The target, a type II toxin-antitoxin system RelE/ParE family toxin from Betaproteobacteria: MQWKFKTYVSPTGRAEVQDEIDALEVEVSIGFQVRIRYLATTPKNDWKKPHARKLQGVKDVYEIRFKANGVEFRPLGYFGPNEGEFTILIWAYKKQDIYDPANAIKSADKRRKQIVEGKGECTDLQIDGVNFPPIEE

The starting design, a 70-residue minibinder: DLEREAQEIVEDIIRKIKDKERAIEMSEKVFRVYYRVRKEAAGSGTSPEETREAFHRQVREAQEEFERRQ

Predicted complex (target, then binder):
């Protein structure tokens, strides 16, 4: 079983998360891609440190964890909207143990609710214009 | 195409190497080779065939070096 990765699209149709991912420096994108490949074959119950974590105090929000170029990246997402899917809700990192953007968790929770309520959308995660990770069979 | 081949190599690495940190390290090296070879080809007008050959050669060299550092 392989998780299908998606990214949040705002109610106005802006693919803000995909745009952020497209703009990553090469080393950051490499670190992200490898962690996505690893997590794609990882059962939900095994999304734990060091590469993932379920957040406390918010419903169904997980962080993906990796370090690149001295920066601790923390993209936030949730398992949905459909079975077998994980949607990245906001691109974030930690600076001195504080999320940047500061409201990352609140924003992720809001965006998750928007998708669940049919007011927000999501689209397939792409790297270099190709769905990532590739889904076979 | 070369991107798909790189992704398939990384998928195989993650499946076969049980030590998570080593699997991540080797996978990052494969992607670094891919991006390096792609950049060099864009700058030099190297044929797709030459680019693919350079990619596979450099991946093989990286894998051999990685295994020797056990």
């Amino acid at each position: 079983m392989q998780w299908k990765f998606k990214t949040y699209v705002s109610p106005t149709g802006r693919a803000e998360v995909q745009d952020e991912i497209d703009a990553l420096e090469v080393e950051v994108s490499i670190g992200f891609q490898v962690r996505i490949r690893y997590l794609a074959t990882t059962p939900k119950n095994d999304w734990k440190k060091p590469h993932a974590r379920k957040l406390q105090g918010v419903k169904d929000v997980y962080e993906i964890r990796f370090k690149a170029n001295g920066v601790e990246f923390r993209p936030l997402g949730y398992f949905g909207p459909n079975e077998g899917e994980f949607t990245i809700l906001i691109w974030a990192y930690k600076k001195q143990d504080i999320y940047d953007p500061a409201n990352a968790i609140k924003s992720a929770d809001k965006r998750r609710k928007q998708i669940v309520e049919g007011k927000g959308e999501c689209t397939d995660l792409q790297i270099d214009g190709v769905n990532f990770p590739p889904i076979e069979e | 195409d070369l991107e798909r081949e790189a992704q398939e190599i990384v998928e195989d690495i993650i499946r076969k190497i049980k030590d998570k940190e080593r699997a991540i390290e080797m996978s990052e090296k494969v992607f670094r080779v891919y991006y390096r070879v792609r950049k060099e080809a864009a700058g030099s007008g190297t044929s797709p065939e030459e680019t693919r050959e350079a990619f596979h050669r450099q991946v093989r060299e990286a894998q051999e070096e990685f295994e020797r550092r056990q």

The site had a helical face, where the target's hydrophobic I30, V34 and Y38 lay among polar Q33 and charged E27, R35 and R37. Beside it, a target loop mixed nonpolar I127, V130, F132 and P134 with acidic D128 and E136. The binder met this surface with its first two helices. All structures and binding outcomes here were computed, and none was measured.

The first candidate changed E to F at position 3, and predicted binding was much stronger. In the binder's first helix, the glutamate had sat close to the like charge of the target's D128. Phenylalanine instead nestled against target residues I127, D128, V130 and F132, probably both relieving repulsion and covering a nonpolar patch. This design became the current lead.

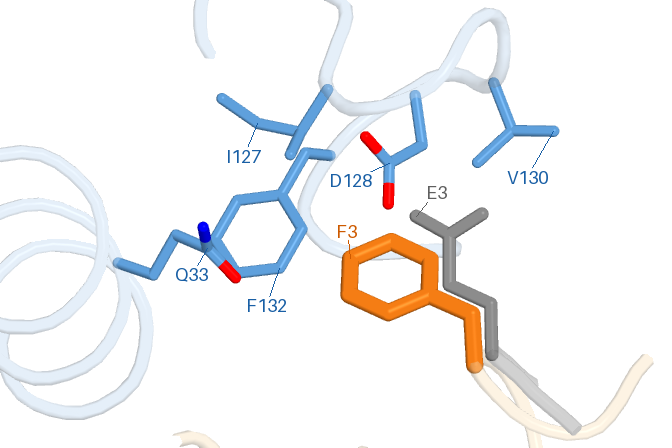
E to F at binder position 3, with the old side chain in gray, the new one in orange and the target's Q33, I127, D128, V130 and F132 in blue. These views use one predicted model apiece and draw its polar contacts as dashes; some don't hold up in repeat predictions, and the text doesn't count them.

Replacing F with L at position 3 was predicted to diminish binding. Leucine still reached the target's I127 and D128 but fell short of V130 and F132. Since both side chains are uncharged, the ring's broader coverage seemed to matter in its own right.

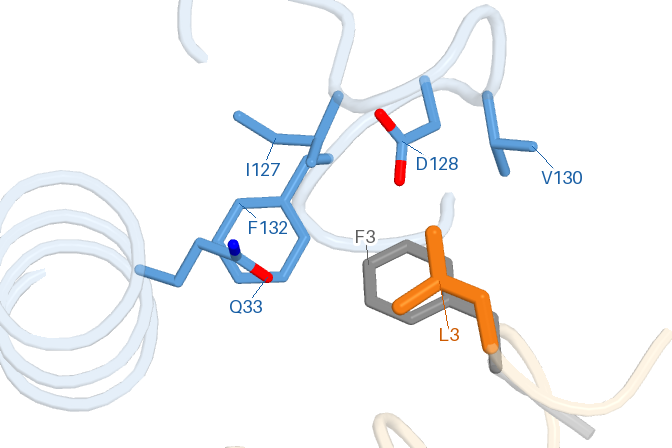
F to L at binder position 3, beside the target's I127, D128, V130 and F132.

The next candidate, R to E at position 32, was expected to bind more weakly. From the second helix, arginine had formed a salt bridge with the target's E27. Glutamate leaned on the target's I30 but could not pair with another acid, a likely cause of the decline. The binder's E21 also lost a hydrogen bond to the target's H51.

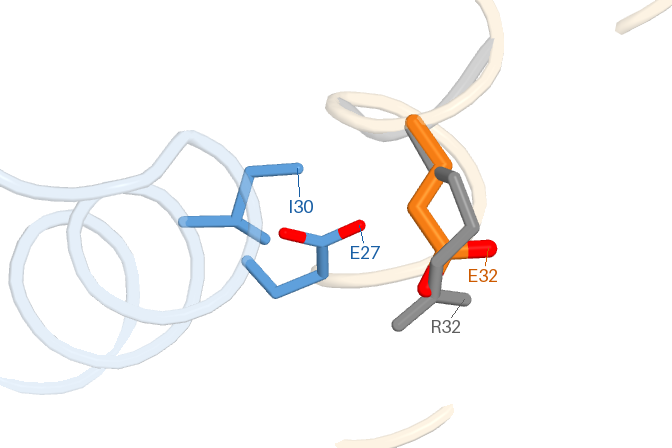
R to E at binder position 32, with the target's E27 and I30.

With R to D at position 32, predicted binding was far weaker. Aspartate also gave up the bridge to the target's E27 and, being shorter than glutamate, only grazed I30. That may explain the steeper penalty.

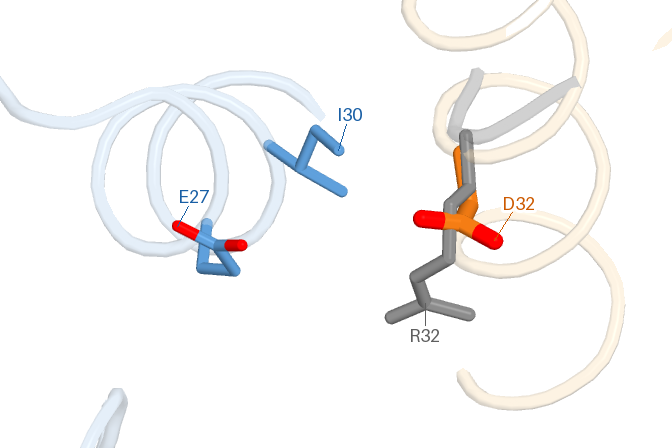
R to D at binder position 32, with the target's E27 and I30.

The calculation strongly disfavored E to P at position 11. Proline stayed against the target's R37 but lost the salt bridge to it, and new hydrogen bonds from the binder's Q7 and K20 did not compensate. The likeliest problem was the backbone: proline lacks the amide hydrogen needed in the middle of a helix.

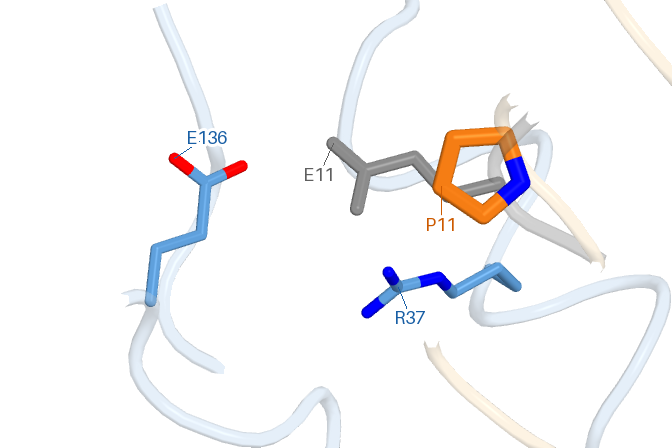
E to P at binder position 11, near the target's R37 and E136.

Changing E to K at position 28 was expected to hurt binding. Lysine rested on the target's I30 and V34 as glutamate had, but the salt bridge to the target's R35 disappeared, as did contacts from the binder's E21 and I24 to the target's H51. An acid apparently suited this spot beside an arginine better.

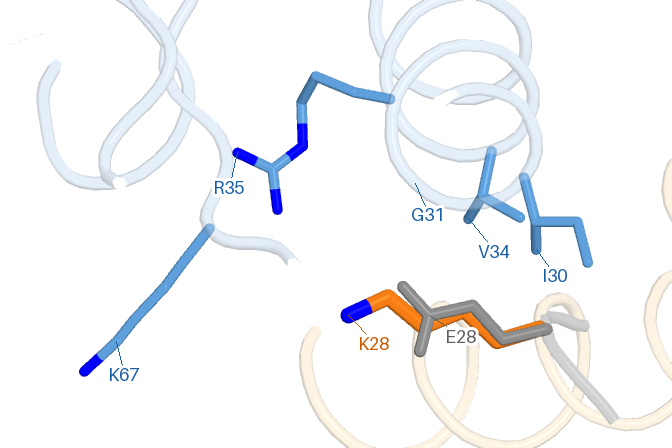
E to K at binder position 28, among the target's I30, G31, V34, R35 and K67.

Swapping Y to H at position 34 left predicted binding about the same. Either ring on the second helix only brushed the target's D128, so there seemed little to gain or lose. The current lead kept its tyrosine.

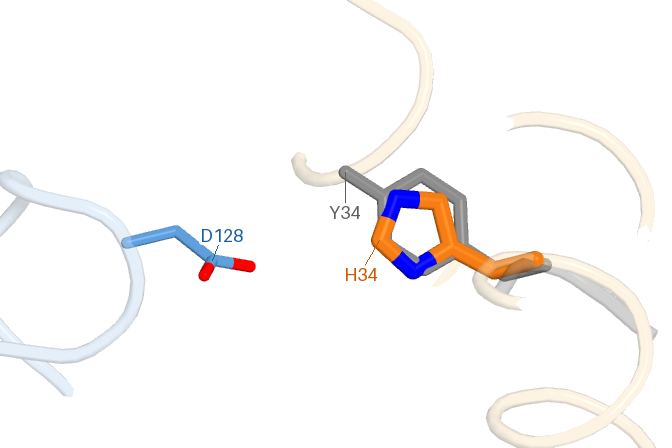
Y to H at binder position 34, near the target's D128.

A candidate with Y to P at position 34 was predicted to bind far more weakly. Tyrosine had made only glancing contact with the target's D128, and the proline version could not be placed reliably, so its contacts offered no explanation. Since histidine was tolerated, disruption of the second helix was a plausible cause.

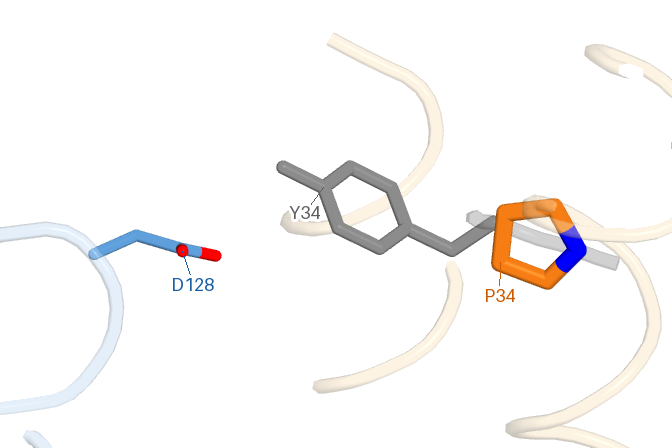
Y to P at binder position 34, with the target's D128.

Going from V to I at position 10 was disfavored by the calculation. Both side chains just skimmed the target's R37, though the binder's neighboring E11 stopped packing against that arginine. The extra methyl group may have nudged the local fit, but the contacts gave no clear reason.

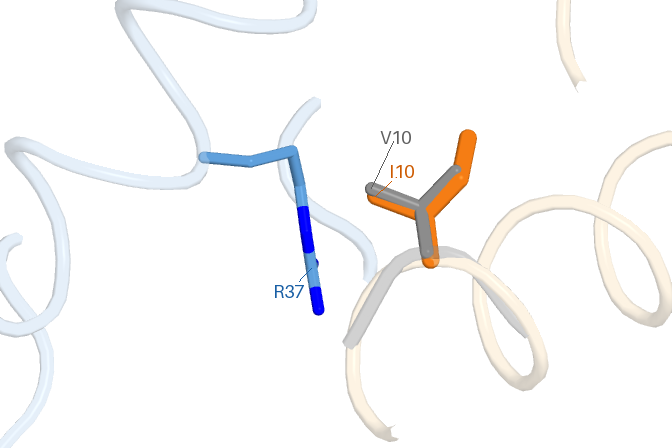
V to I at binder position 10, beside the target's R37.

The replacement F to L at position 31 was predicted to boost binding greatly. Phenylalanine had pressed on the target's I30, Q33 and V34 at the center of the helical face, whereas leucine touched I30 and Q33. Elsewhere, the binder's Q7 gained a hydrogen bond to the target's Q33 and packing against R37, and the binder's Y34 gained a hydrogen bond to the target's D128. Contacts with the target's H51 were lost, along with packing by the binder's E11 on the target's R37.

The smaller residue may have let both helices settle into a better position, even though it touched less of the target itself. This design, carrying F3 and L31, became the current lead.

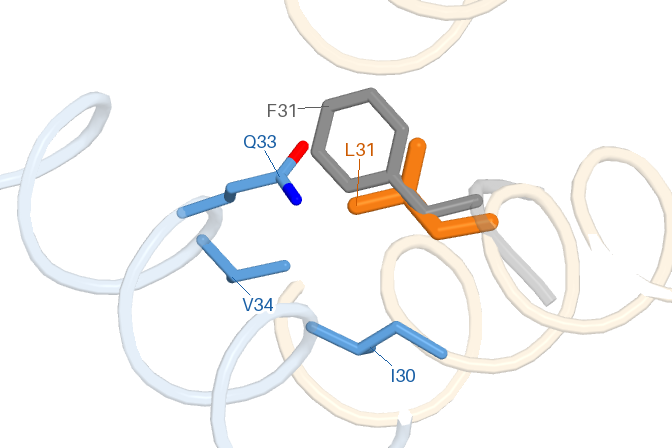
F to L at binder position 31, facing the target's I30, Q33 and V34.

Shortening E to D at position 11 made no appreciable difference to predicted binding and was not kept. Aspartate preserved both the salt bridge to the target's R37 and the proximity to its acidic E136, presumably leaving the balance of charges intact.

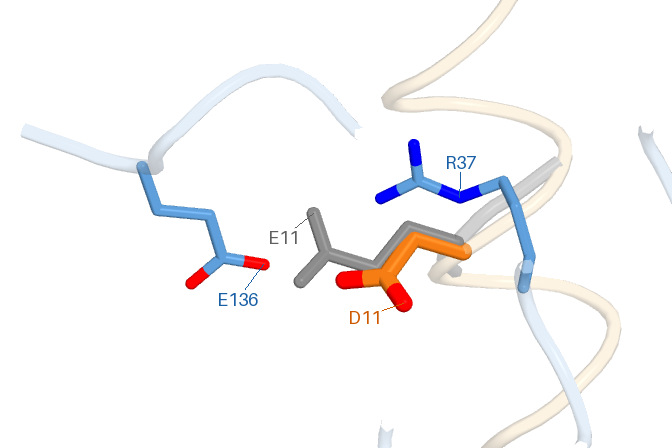
E to D at binder position 11, near the target's R37 and E136.

The calculation was indifferent to K to R at position 16. Neither side chain on this part of the first helix made lasting contact with the target, and the charge was unchanged. Lysine stayed.

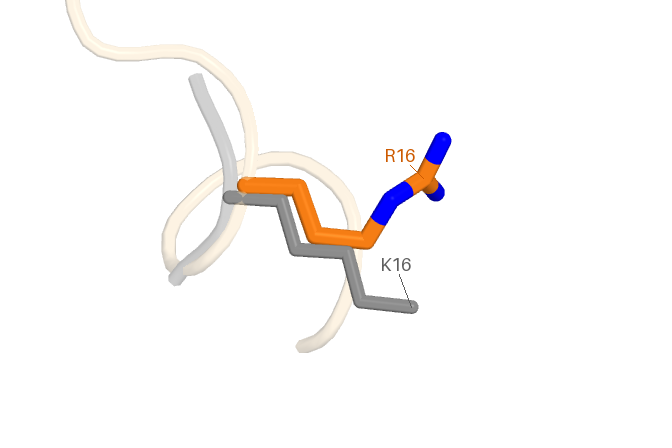
K to R at binder position 16, with no target residue close enough to be drawn.

Predicted binding was weaker after F to M at position 3. Methionine held on to the target's D128 and V130 but let go of I127 and F132, and the binder's Q7 no longer lay against the target's R37. A slim, flexible chain appeared to be a poor substitute for a broad ring.

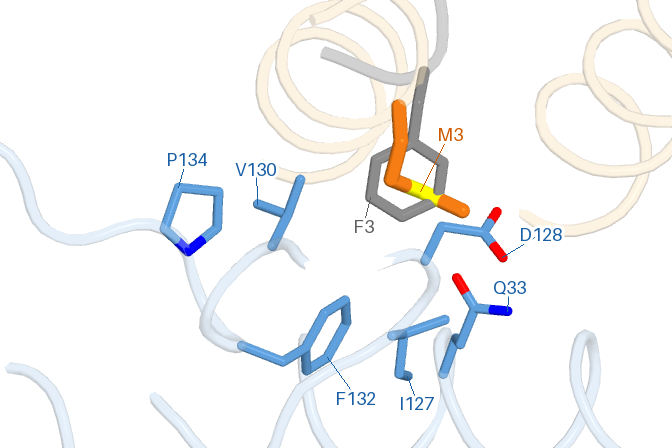
F to M at binder position 3, beside the target's I127, D128, V130, F132 and P134.

A candidate with S to A at position 27 was expected to bind about as well as the current lead. Alanine sat against the target's V34 just as serine had, suggesting that the hydroxyl was dispensable. The binder's I24 shifted from the target's Y38 to H51, and the binder's E11 lost its bridge to the target's R37, with no evident net cost. Serine was retained.

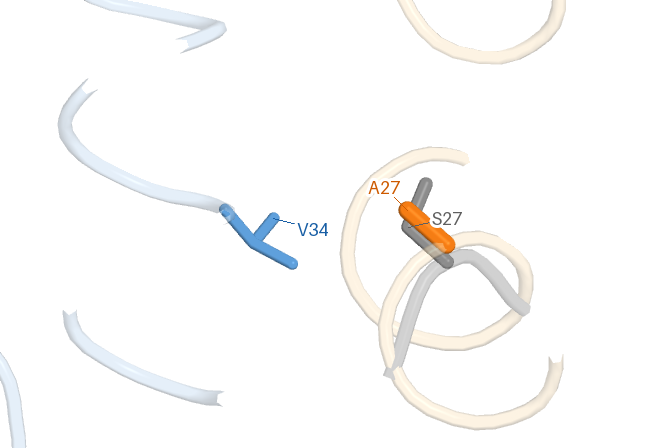
S to A at binder position 27, facing the target's V34.

The replacement F to L at position 3, now made alongside L31, was again predicted to diminish binding. Of the target loop residues that phenylalanine had covered, leucine kept only D128, and the binder's Q7 lost its hydrogen bond and packing with the target's R37. The preference for the ring thus held with either residue at position 31.

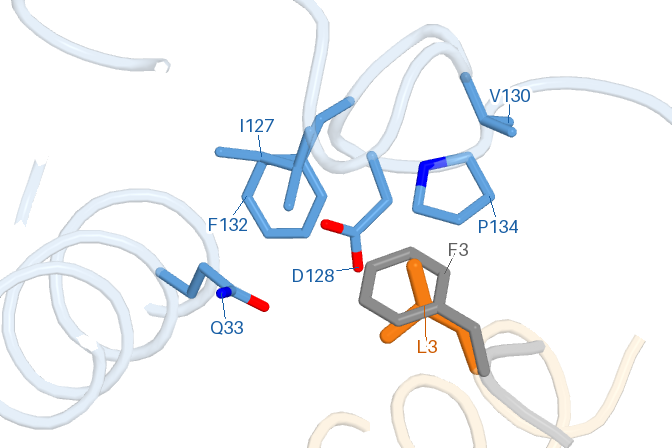
F to L at binder position 3, with the target's I127, D128, V130, F132 and P134.

Exchanging R for K at position 32 had little effect on predicted binding, and arginine stayed. Lysine kept the salt bridge to the target's E27 and the contact with I30. Read together with the acidic replacements, this suggested that positive charge mattered more here than arginine's particular shape.

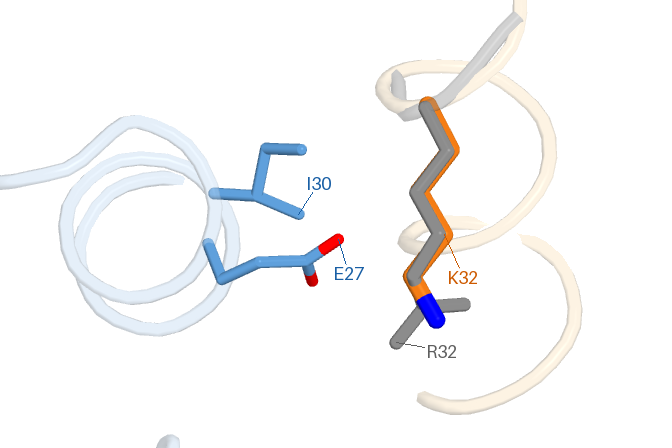
R to K at binder position 32, with the target's E27 and I30.

Changing S to N at position 27 was expected to hurt binding badly. Asparagine still touched the target's V34, but the binder's E28 came away from that valine, and the binder's Q7 and I14 lost packing against the target's R37 and Y38, respectively. With serine and alanine both acceptable, the larger side chain probably wedged the surfaces apart.

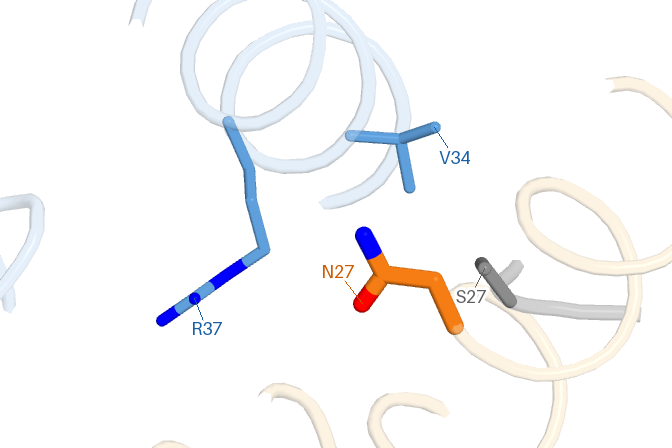
S to N at binder position 27, near the target's V34 and R37.

With K to P at position 20, predicted binding was essentially unchanged. Proline lay against the target's Y38 as lysine had, while the binder's I24 traded the target's Y38 for H51. This position sits near the start of the second helix, where proline is generally easier to accommodate than in the middle. The replacement was not carried forward.

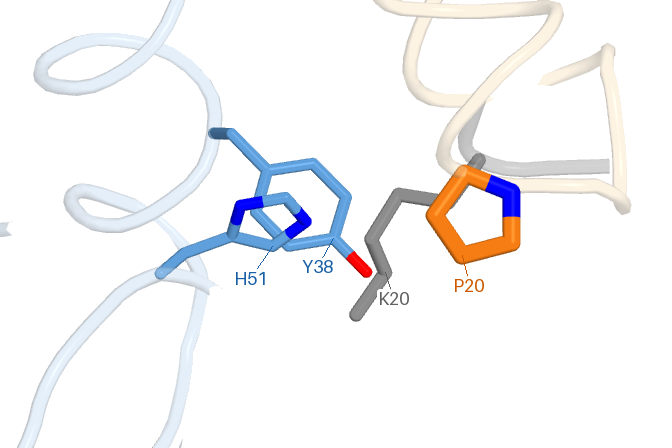
K to P at binder position 20, beside the target's Y38 and H51.

Switching E to K at position 11 was neither favored nor disfavored by the calculation. Glutamate had paired with the target's R37 while sitting near the like charge of E136. Lysine paired with E136 instead, and the binder's R4 picked up a contact with the target's V130. Either charge could apparently find a partner here, and the current lead stood.

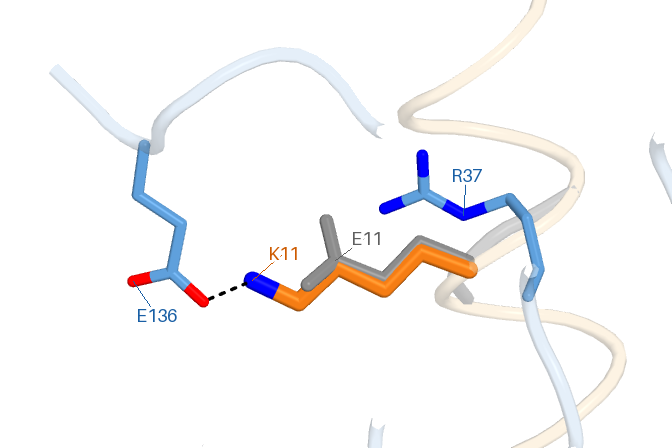
E to K at binder position 11, with the target's R37 and E136.

The best design overall combined E to F at position 3 with F to L at position 31. It had a confidently modelled interface and was predicted to bind far more tightly than the starting design.

Its sequence: DLFREAQEIVEDIIRKIKDKERAIEMSEKVLRVYYRVRKEAAGSGTSPEETREAFHRQVREAQEEFERRQ

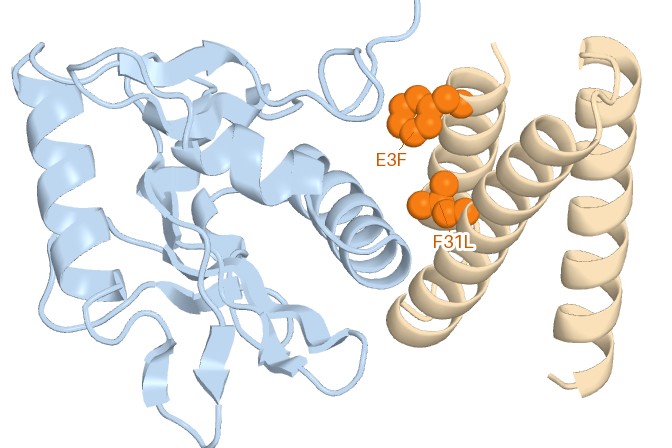
The whole final complex, with the target in pale blue, the binder in pale orange and the changed side chains, F3 and L31, as orange spheres.

Against this target, the predictions favored an aromatic ring at binder position 3, spread over the target loop from I127 to F132, and leucine over phenylalanine at position 31, facing the target's I30 and Q33. They also favored a small residue at binder position 27 against the target's V34, an acid at 28 for the target's R35, and arginine or lysine at 32 for the target's E27. Position 11 accepted either charge. The binder's Q7, I14, I24, Y35 and R38 also contributed to the modelled interface, though no replacement tested them.

The changes to avoid, by the same predictions, were an acid or a nonaromatic substitute at binder position 3, extra bulk at 10 or 27, reversed charges at 28 or 32, and proline within the body of a helix, as at 11 and 34.